Q: Which surface of the target does this antibody cover?

A: The target is a cadherin domain of human Cadherin-23. The antibody Fv lies across its beta strands and neighboring loops, where exposed hydrophobic side chains sit among polar and charged ones. All structures and binding effects here come from a prediction model, so they are plausible estimates rather than measurements.

Q: Here are the starting sequences.

Target: LNPIQTVSVLESAEPGTVIANITAIDHDLNPKLEYHIVGIVAKDDTDRLVPNQEDAFAVNINTGSVMVKSPMNRELVATYEVTLSVIDNASDLPERSVSVPNAKLTVNVLDVNDNTPQF

Antibody: VH: EVQLLESGGGLVQPGGSLRLSCAASGFYFLLFRMSWVRQAPGKGLEWVSSINFDGSSTYYADSVKGRFTISRDNSKNTLYLQMNSLRAEDTAVYYCARFDIYESENQNDESVWGQGTTVTVSS VL: QAVLTQPASLSASPGASASLTCTLRSGINVGGYSIYWYQQKPGSPPQYLLRYLSDSVKQQGSGVPSRFSGSKDASANAGILLISGLQSEDEADYYCMIRDYNVFVFGGGTKLTVL

This is the structural model for those sequences.
Amino acid sequence: LNPIQTVSVLESAEPGTVIANITAIDHDLNPKLEYHIVGIVAKDDTDRLVPNQEDAFAVNINTGSVMVKSPMNRELVATYEVTLSVIDNASDLPERSVSVPNAKLTVNVLDVNDNTPQF
Amino acid sequence: EVQLLESGGGLVQPGGSLRLSCAASGFYFLLFRMSWVRQAPGKGLEWVSSINFDGSSTYYADSVKGRFTISRDNSKNTLYLQMNSLRAEDTAVYYCARFDIYESENQNDESVWGQGTTVTVSS
Amino acid sequence: QAVLTQPASLSASPGASASLTCTLRSGINVGGYSIYWYQQKPGSPPQYLLRYLSDSVKQQGSGVPSRFSGSKDASANAGILLISGLQSEDEADYYCMIRDYNVFVFGGGTKLTVL
């Protein structure tokens, strides 16, 4: 099972902050599952692609915990879409591993300044 | 042990075609973007083409668009480059490469290159 | 104008340091790009050295000595590969690379000579 999740994260979140857990429902029944990020797409607040955000997050391959790796900047990136693949490595041979359907994590980056005083 | 092994190079006439293969082992091939990079004799490295992990997106250098087609077969852990309408300037060593972009907390994924296969386009 | 510019050659003495530059063209800011570095010796494929986005986001290649390091010079709009304690085996061609969206671009390479 590959959940679709949306989370909101303050731009002030420090590297190492866990923001989500992508755990297959049957993980206890199949302990050979591995969790891998296979894509990160970043967009600004006008929906334009922002390059070079591949280092924004990391995932624990055993637990599916996704964490912040690079400091975030709401003025640069408003949303991330993180694609994860779950590998069933029952054979213990990388060449014979089977991918299950991908999971998607949407990350909304929140501004630490709640209000913009403008007049 | 991570390995990339290219094959399929050779001598071909201008206008001809050639198909390169890259056999991957020692890593989860189906998780990675894969690339072809070439190096003409005495020249620098030139990126040729890339394909994302599931084959849904492909990208090409302007110099090869419309002539080269990158593909992959994840069930065989193999990357391909179909080269058509070959020209003398396509003469190069062709490398299969993994430009490792994503990091797992428990795994050190890094760039890996094959040994290369030589393509010579000459009359 | 080339996207990445590297000097064609550089010479330095054994035991000294070499600072290899990779300058991005006007309109592309080095701060937003991971700079990848590769070493290539004659007759061999390139070998990965390291990548550098920032001091908190970087990676050293397996088996690459710590005397190789990456940095950036924002005022010059350049990535920097620093090789300290130069040894004769460091004589090689060095390439930088960036990913620009879905396109990869190499610099022209620098031939480092250790005299």

How are the residues named?

A: Antibody residues carry HC for the heavy chain or LC for the light chain, and unprefixed residues are the target's. Numbering is sequential along each chain. Every candidate is built on the parent, the best design so far, and compared with it.

Q: What happens with HC L31Q and HC E103Y?

A: HC L31, in CDR-H1, rests on H36, V38 and I87, while HC E103, in CDR-H3, forms a salt bridge with K69. Predicted affinity decreases, and no reliable pose emerges. A polar amide on a hydrophobic patch could be responsible, as could losing the charge pair.

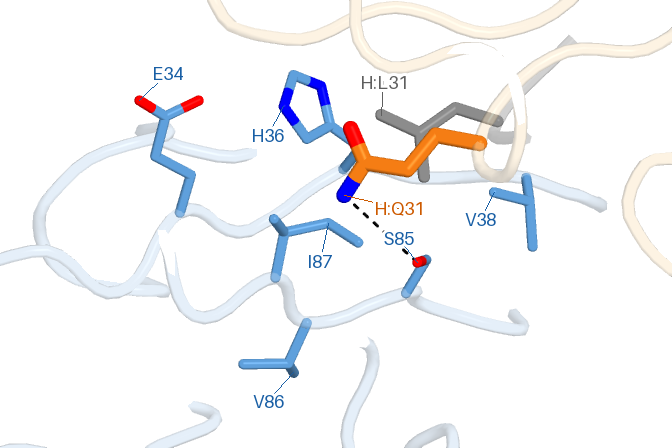
HC L31Q near target H36, V38 and I87, with the old side chain gray, the new one orange and target residues blue. Dashes in these pictures mark polar contacts in a single prediction; a bond that most other predictions lack is treated as absent in the text.

Q: And HC L31I alone?

A: This reshapes the same leucine over H36, V38 and I87. Predicted affinity increases slightly, and the candidate becomes the parent. Isoleucine touches the same residues, so its branching may simply fit these strands a little better.

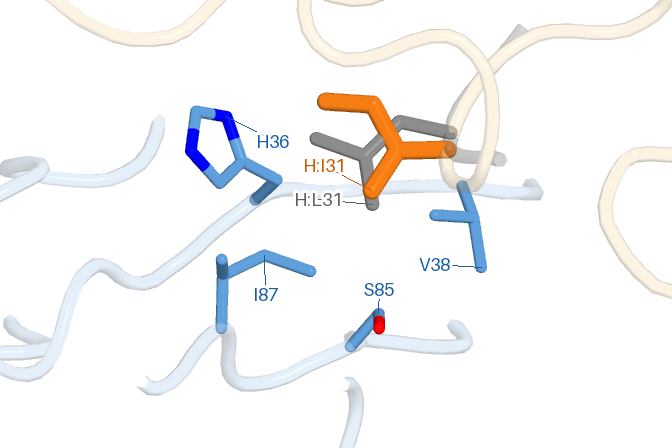
HC L31I beside target H36, V38, S85 and I87.

Q: What about HC N106L with LC R51N?

A: HC N106, in CDR-H3, lies against I61, and the framework residue LC R51 makes a salt bridge with D55. Predicted affinity decreases. The complex is too uncertain to assign new contacts, and losing either the amide or the positive charge might matter.

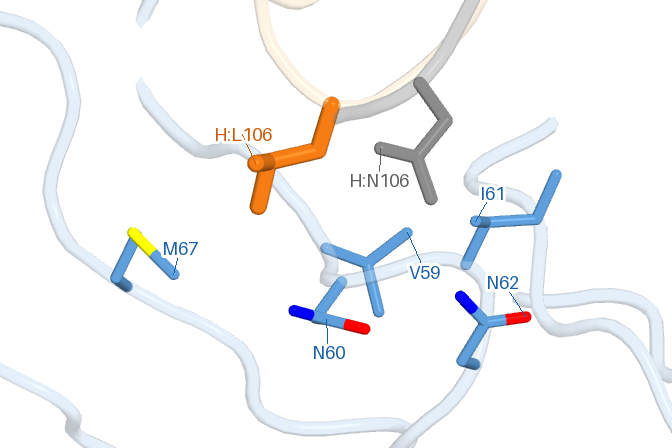
HC N106L near target N60, I61 and N62.

Q: How does LC R51N fare alongside LC Y36K?

A: LC Y36, in CDR-L1, hydrogen bonds to E54, next to the D55 that LC R51 engages. The pair decreases predicted affinity and leaves the pose unresolved. Lysine might seem suited to this acidic loop, but a positive charge presumably helps only where it can reach a partner.

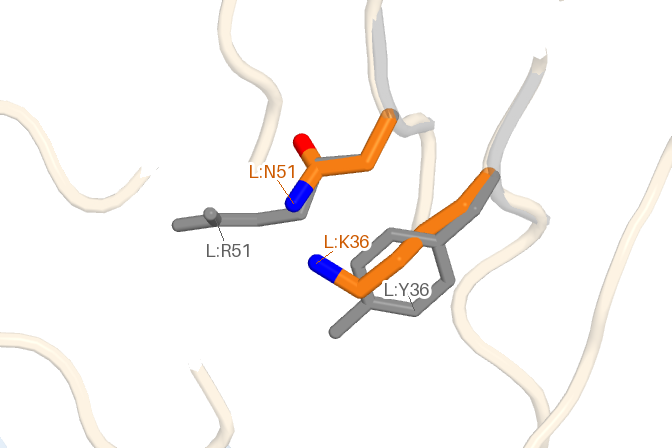
LC R51N and LC Y36K, with the old binder overlaid on the new pose.

Q: What do HC L30S and HC Q107A do?

A: HC L30, in CDR-H1, sits against I87 and S99, while HC Q107, in CDR-H3, only grazes H36 and I61. Predicted affinity decreases, with no dependable structure to inspect. Both side chains shrink and may cover less surface, but their effects cannot be separated.

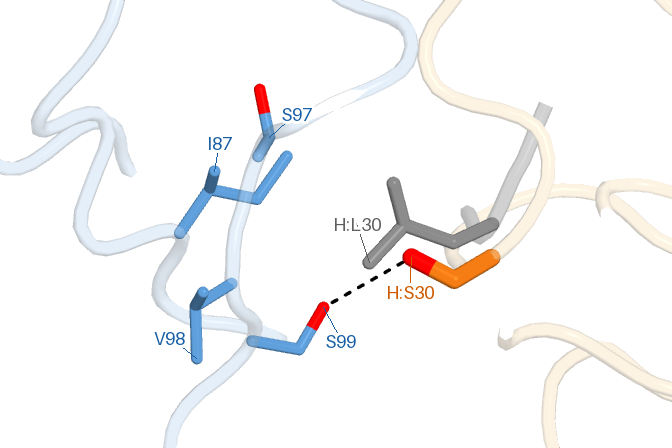
HC L30S near target I87, S97 and S99.

Q: And HC L30R with HC F53Y?

A: HC L30 contacts I87 and S99, and HC F53, in CDR-H2, contacts V38 and N102. Here predicted affinity increases, and both mutations pass into the parent. The arginine hydrogen bonds to S97 and S99, while the tyrosine stays on V38 and hydrogen bonds to N102. Both plausibly suit this polar loop better than purely hydrophobic groups, though neither can be credited alone.

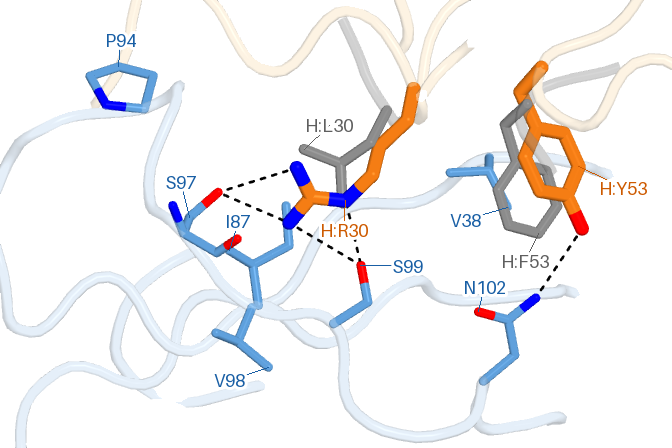
HC L30R and HC F53Y with target V38, S97, S99 and N102.

Q: What follows from HC Y28H and HC Q107G?

A: HC Y28, in CDR-H1, hydrogen bonds to E34 and N89 and nestles among H36, I87, P94 and S97. HC Q107 now rests on I61. Predicted affinity decreases. Histidine bonds to E34 and S97 but loses H36 and N89, and glycine makes no lasting contact, so either site could contribute.

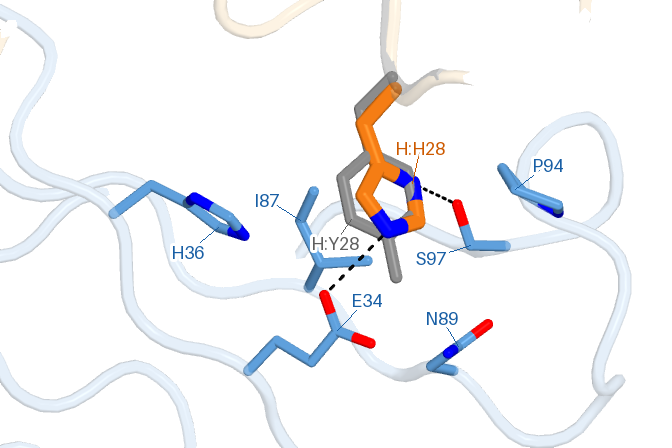
HC Y28H among target E34, H36, N89 and S97.

Q: What about LC R99L?

A: This CDR-L3 arginine only brushes N52 and E54. Predicted affinity is essentially unchanged, so the parent stays. Leucine settles against E54, which suggests that the positive charge adds little in this parent.

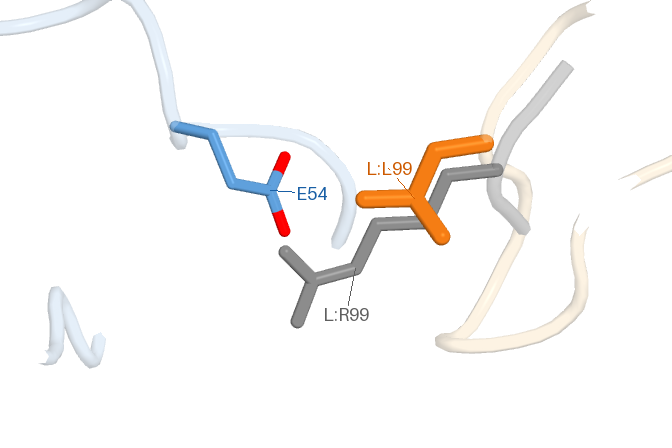
LC R99L beside target E54.

Q: What does HC Y28H do by itself?

A: It replaces the tyrosine spanning E34, H36, I87, N89, P94 and S97, and predicted affinity decreases. Histidine hydrogen bonds to E34, S97 and the P94 backbone, but again misses H36 and N89. The longer reach of tyrosine's ring and hydroxyl probably fills this site better.

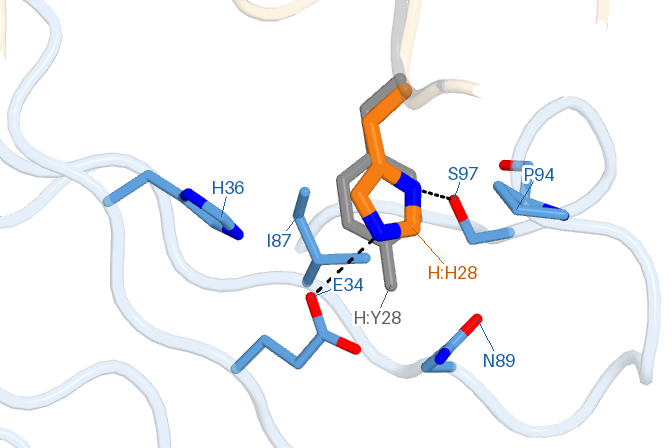
HC Y28H with target E34, I87, N89 and P94.

Q: How do LC S34Y and LC D100Y fare?

A: LC S34, in CDR-L1, hydrogen bonds to D55, and LC D100, in CDR-L3, lightly touches N52. Predicted affinity decreases sharply. LC Y34 still bonds to D55 and also meets N52, while LC Y100 finds no stable partner. HC E105 loses its backbone bond to V59 and its contact with M67, so the added bulk may displace CDR-H3.

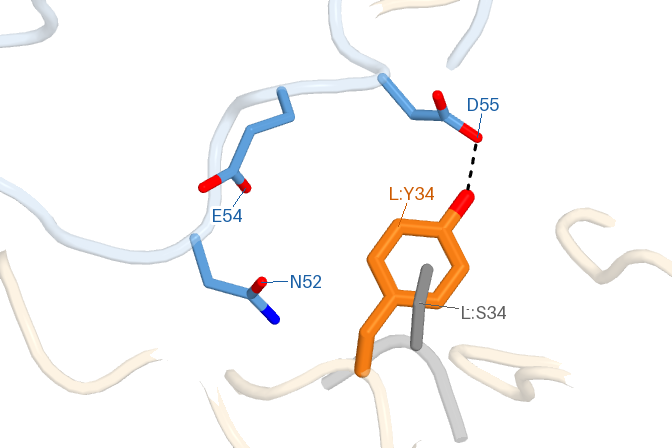
LC S34Y near target N52, E54 and D55.

Q: And LC R51N combined with LC V57K?

A: LC R51 pairs with D55, and LC V57, in CDR-L2, lies against D55, K69 and S70. There is a large decrease in predicted affinity, and the binding mode becomes uncertain. The new lysine may repel K69. Every candidate with LC R51N so far loses ground, but each has a second mutation.

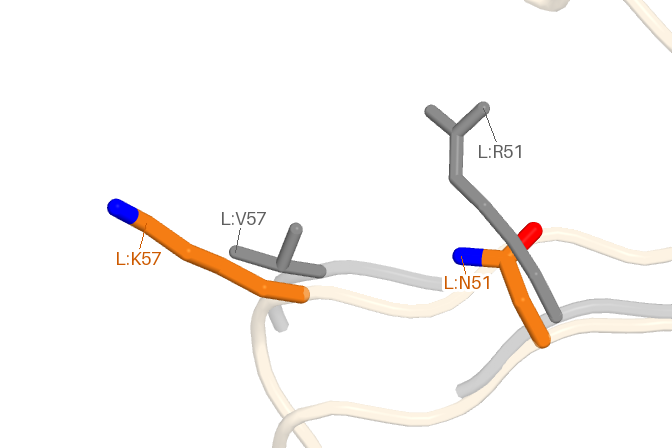
LC V57K and LC R51N, with the old binder superimposed on the new pose.

Q: What happens with HC Q107S alone?

A: The glutamine leans on I61. Predicted affinity decreases greatly, and no trustworthy pose remains. Serine may be too short to cover I61, although that modest contact hardly explains so large an effect.

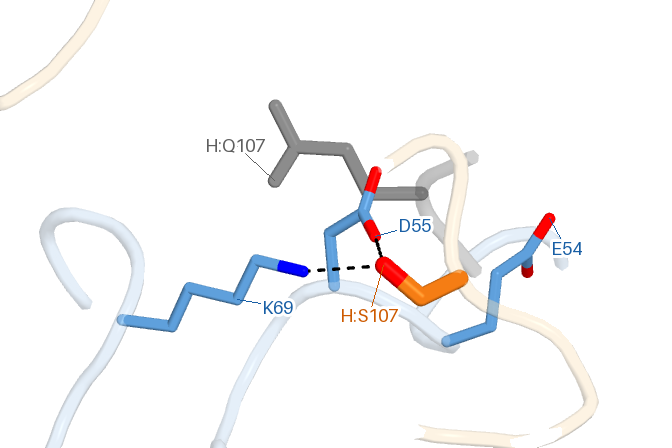
HC Q107S with target E54, D55 and K69, the old binder overlaid on the new pose.

Q: What about HC S111D together with LC R99L?

A: HC S111, in CDR-H3, has no consistent target contact, and LC R99 skims N52 and E54. Predicted affinity increases, and both mutations are carried forward. The leucine meets E54, while the aspartate stays off the target. Elsewhere, HC S104 gains I61 and HC N106 bonds to N60, but the salt bridges from HC E103 and LC R51 disappear. Since LC R99L alone is neutral, HC S111D seems to matter, alone or in combination, perhaps by reshaping CDR-H3.

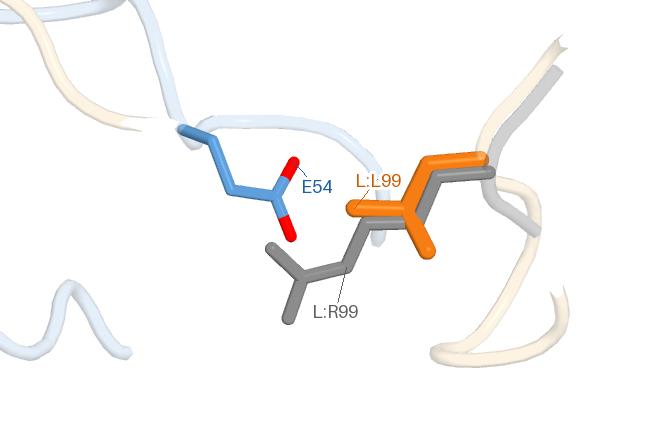
LC R99L next to target E54.

Q: What do HC E103S and HC N106D do?

A: HC E103 now lies against D55, A58 and K69, and HC N106 hydrogen bonds to N60, N62 and the I61 backbone. Predicted affinity decreases steeply. The serine makes only a backbone bond to K69, and the aspartate has no persistent contact. Lost reach and the loss of the amide's hydrogen bond donor are both plausible causes.

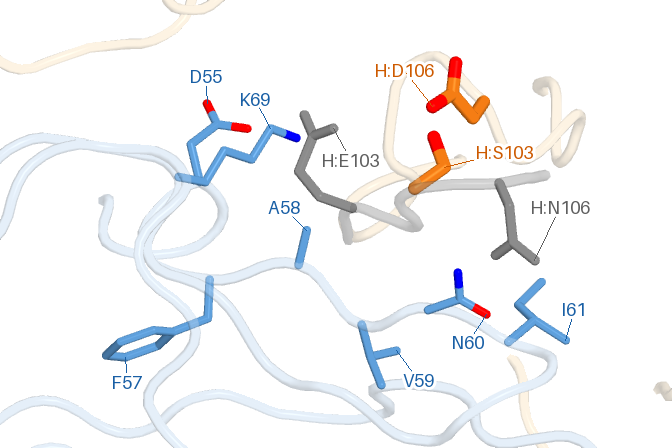
HC E103S and HC N106D near target D55, N60, I61 and K69.

Q: And HC Y102V with HC S104V?

A: In CDR-H3, HC Y102 stretches over I37, V38, G39, I40 and E54, while HC S104 touches I61. The result is a large decrease in predicted affinity. HC V102 retains only I37, and HC V104 meets H36 and I61. A small branched side chain probably cannot replace the broad ring on this strand, though neither mutation is isolated.

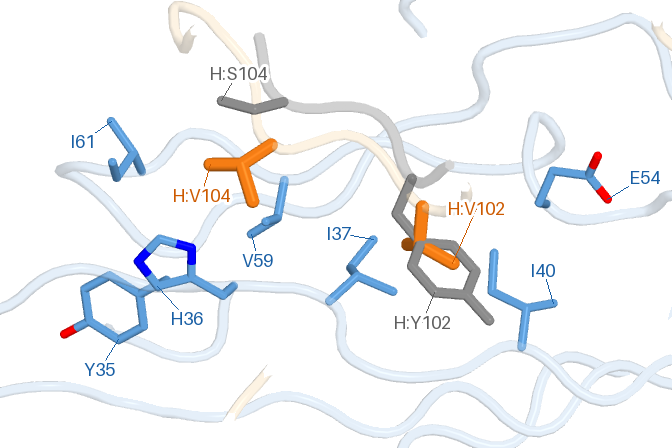
HC Y102V and HC S104V among target H36, I37, I40 and I61.

Q: How does HC N106Q compare?

A: The asparagine bonds to N60, N62 and the I61 backbone. Predicted affinity holds about steady, and the parent is retained. Glutamine loses N62 but keeps the other bonds and rests on I61, so a longer amide appears to do much the same job.

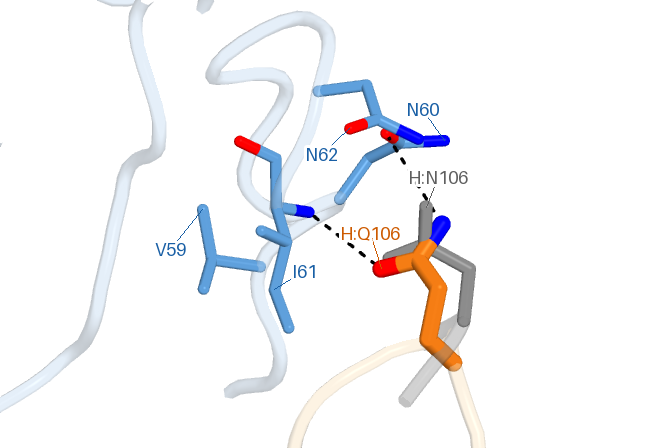
HC N106Q beside target N60, I61 and N62.

Q: What about HC N106E and HC Q107L?

A: HC N106 bonds along the stretch from N60 to N62, and HC Q107 contacts I61. Predicted affinity decreases markedly, and the antibody cannot be placed reliably. Neither new side chain can donate a hydrogen bond, which may undermine the interface or the loop's shape.

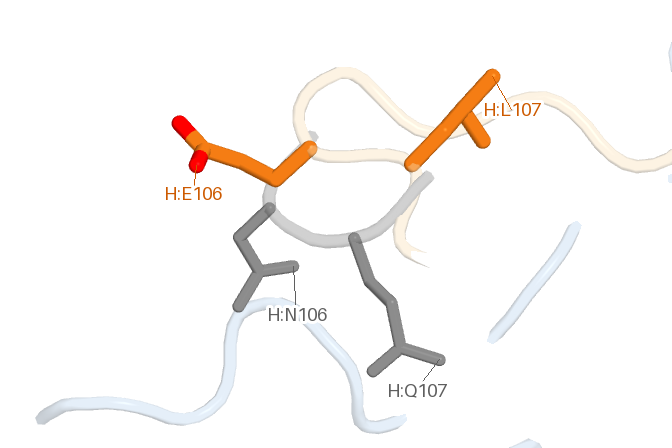
HC N106E and HC Q107L, with the old binder laid over the new pose.

Q: And HC G26H with HC N106Q?

A: HC G26, in CDR-H1, bonds through its backbone to E95 on a short helix, and HC N106 engages N60 through N62. This candidate's predicted affinity decreases. Histidine preserves the E95 bond, and glutamine still bonds to N60 and the I61 backbone. As HC N106Q alone is neutral, suspicion falls on HC G26H, perhaps through lost glycine flexibility, since its own contact offers no explanation.

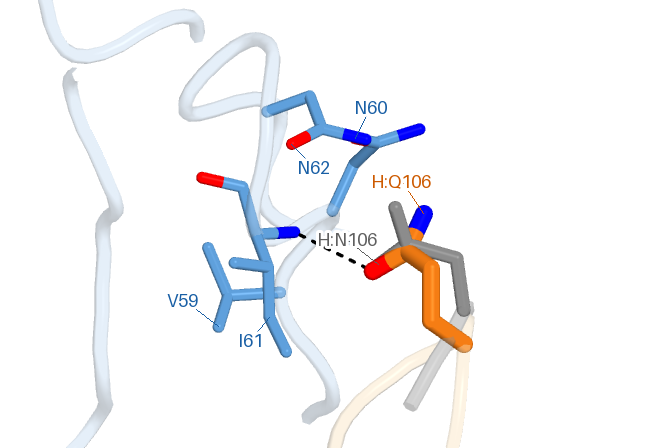
HC N106Q near target V59, N60, I61 and N62.

Q: What does HC N106V do?

A: It removes the amide that bonds to N60, N62 and the I61 backbone. Predicted affinity decreases. Valine still touches N60, but its side chain cannot hydrogen bond, which is the likely cost.

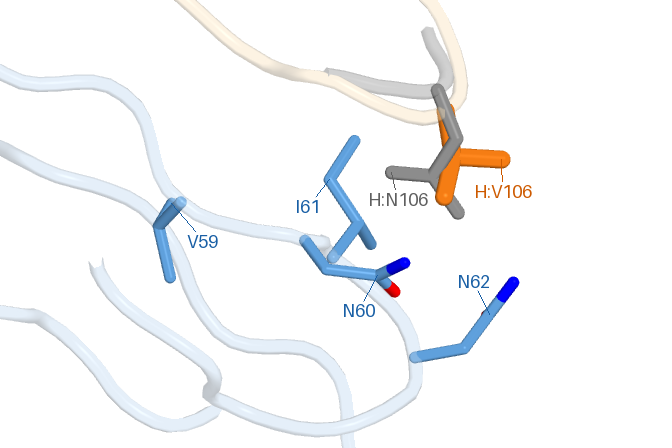
HC N106V beside target N60, I61 and N62.

Q: Which design is best overall?

A: It is the one carrying HC L30R, HC L31I, HC F53Y, HC S111D and LC R99L. Its predicted affinity is far above that of the start, and its interface is modelled with confidence.

Final design: VH: EVQLLESGGGLVQPGGSLRLSCAASGFYFRIFRMSWVRQAPGKGLEWVSSINYDGSSTYYADSVKGRFTISRDNSKNTLYLQMNSLRAEDTAVYYCARFDIYESENQNDEDVWGQGTTVTVSS VL: QAVLTQPASLSASPGASASLTCTLRSGINVGGYSIYWYQQKPGSPPQYLLRYLSDSVKQQGSGVPSRFSGSKDASANAGILLISGLQSEDEADYYCMILDYNVFVFGGGTKLTVL

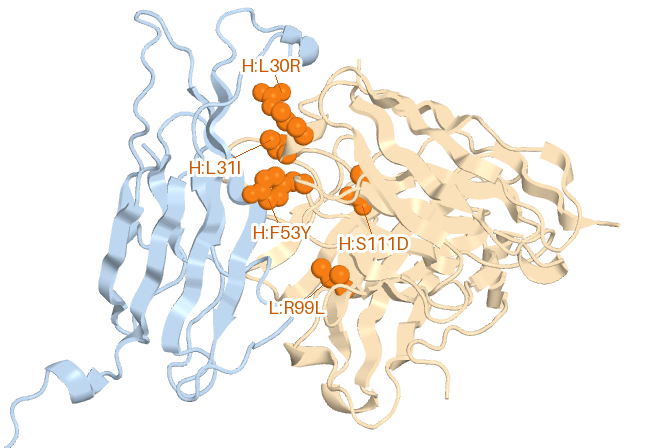
The final complex, with the target pale blue, the binder pale orange and side chains that differ from the start as orange spheres.

Q: So what does this target want from a binder?

A: The predictions favor aromatic and hydrophobic cover on the strands, with hydrogen bonds to the adjoining loops. That means tyrosine at HC 28 reaching E34 and N89, isoleucine by a small margin at HC 31, and probably tyrosine at HC 102 across I37 to I40. Arginine at HC 30 and tyrosine at HC 53 are favored as a pair along the loop from S97 to N102.

Around N60 and I61, they favor an amide at HC 106, either asparagine or glutamine, and glutamine at HC 107. Aspartate at HC 111, paired with leucine at LC 99, seems to help indirectly.

They disfavor shrinking HC Y28 or HC Q107 and putting valine at HC 106. With less certainty, because the mutations come in pairs, they also argue against an acid at HC 106, replacing HC G26, HC E103 or LC R51, and crowding the surface around N52, D55 and K69 with tyrosines at LC 34 and LC 100 or lysine at LC 57.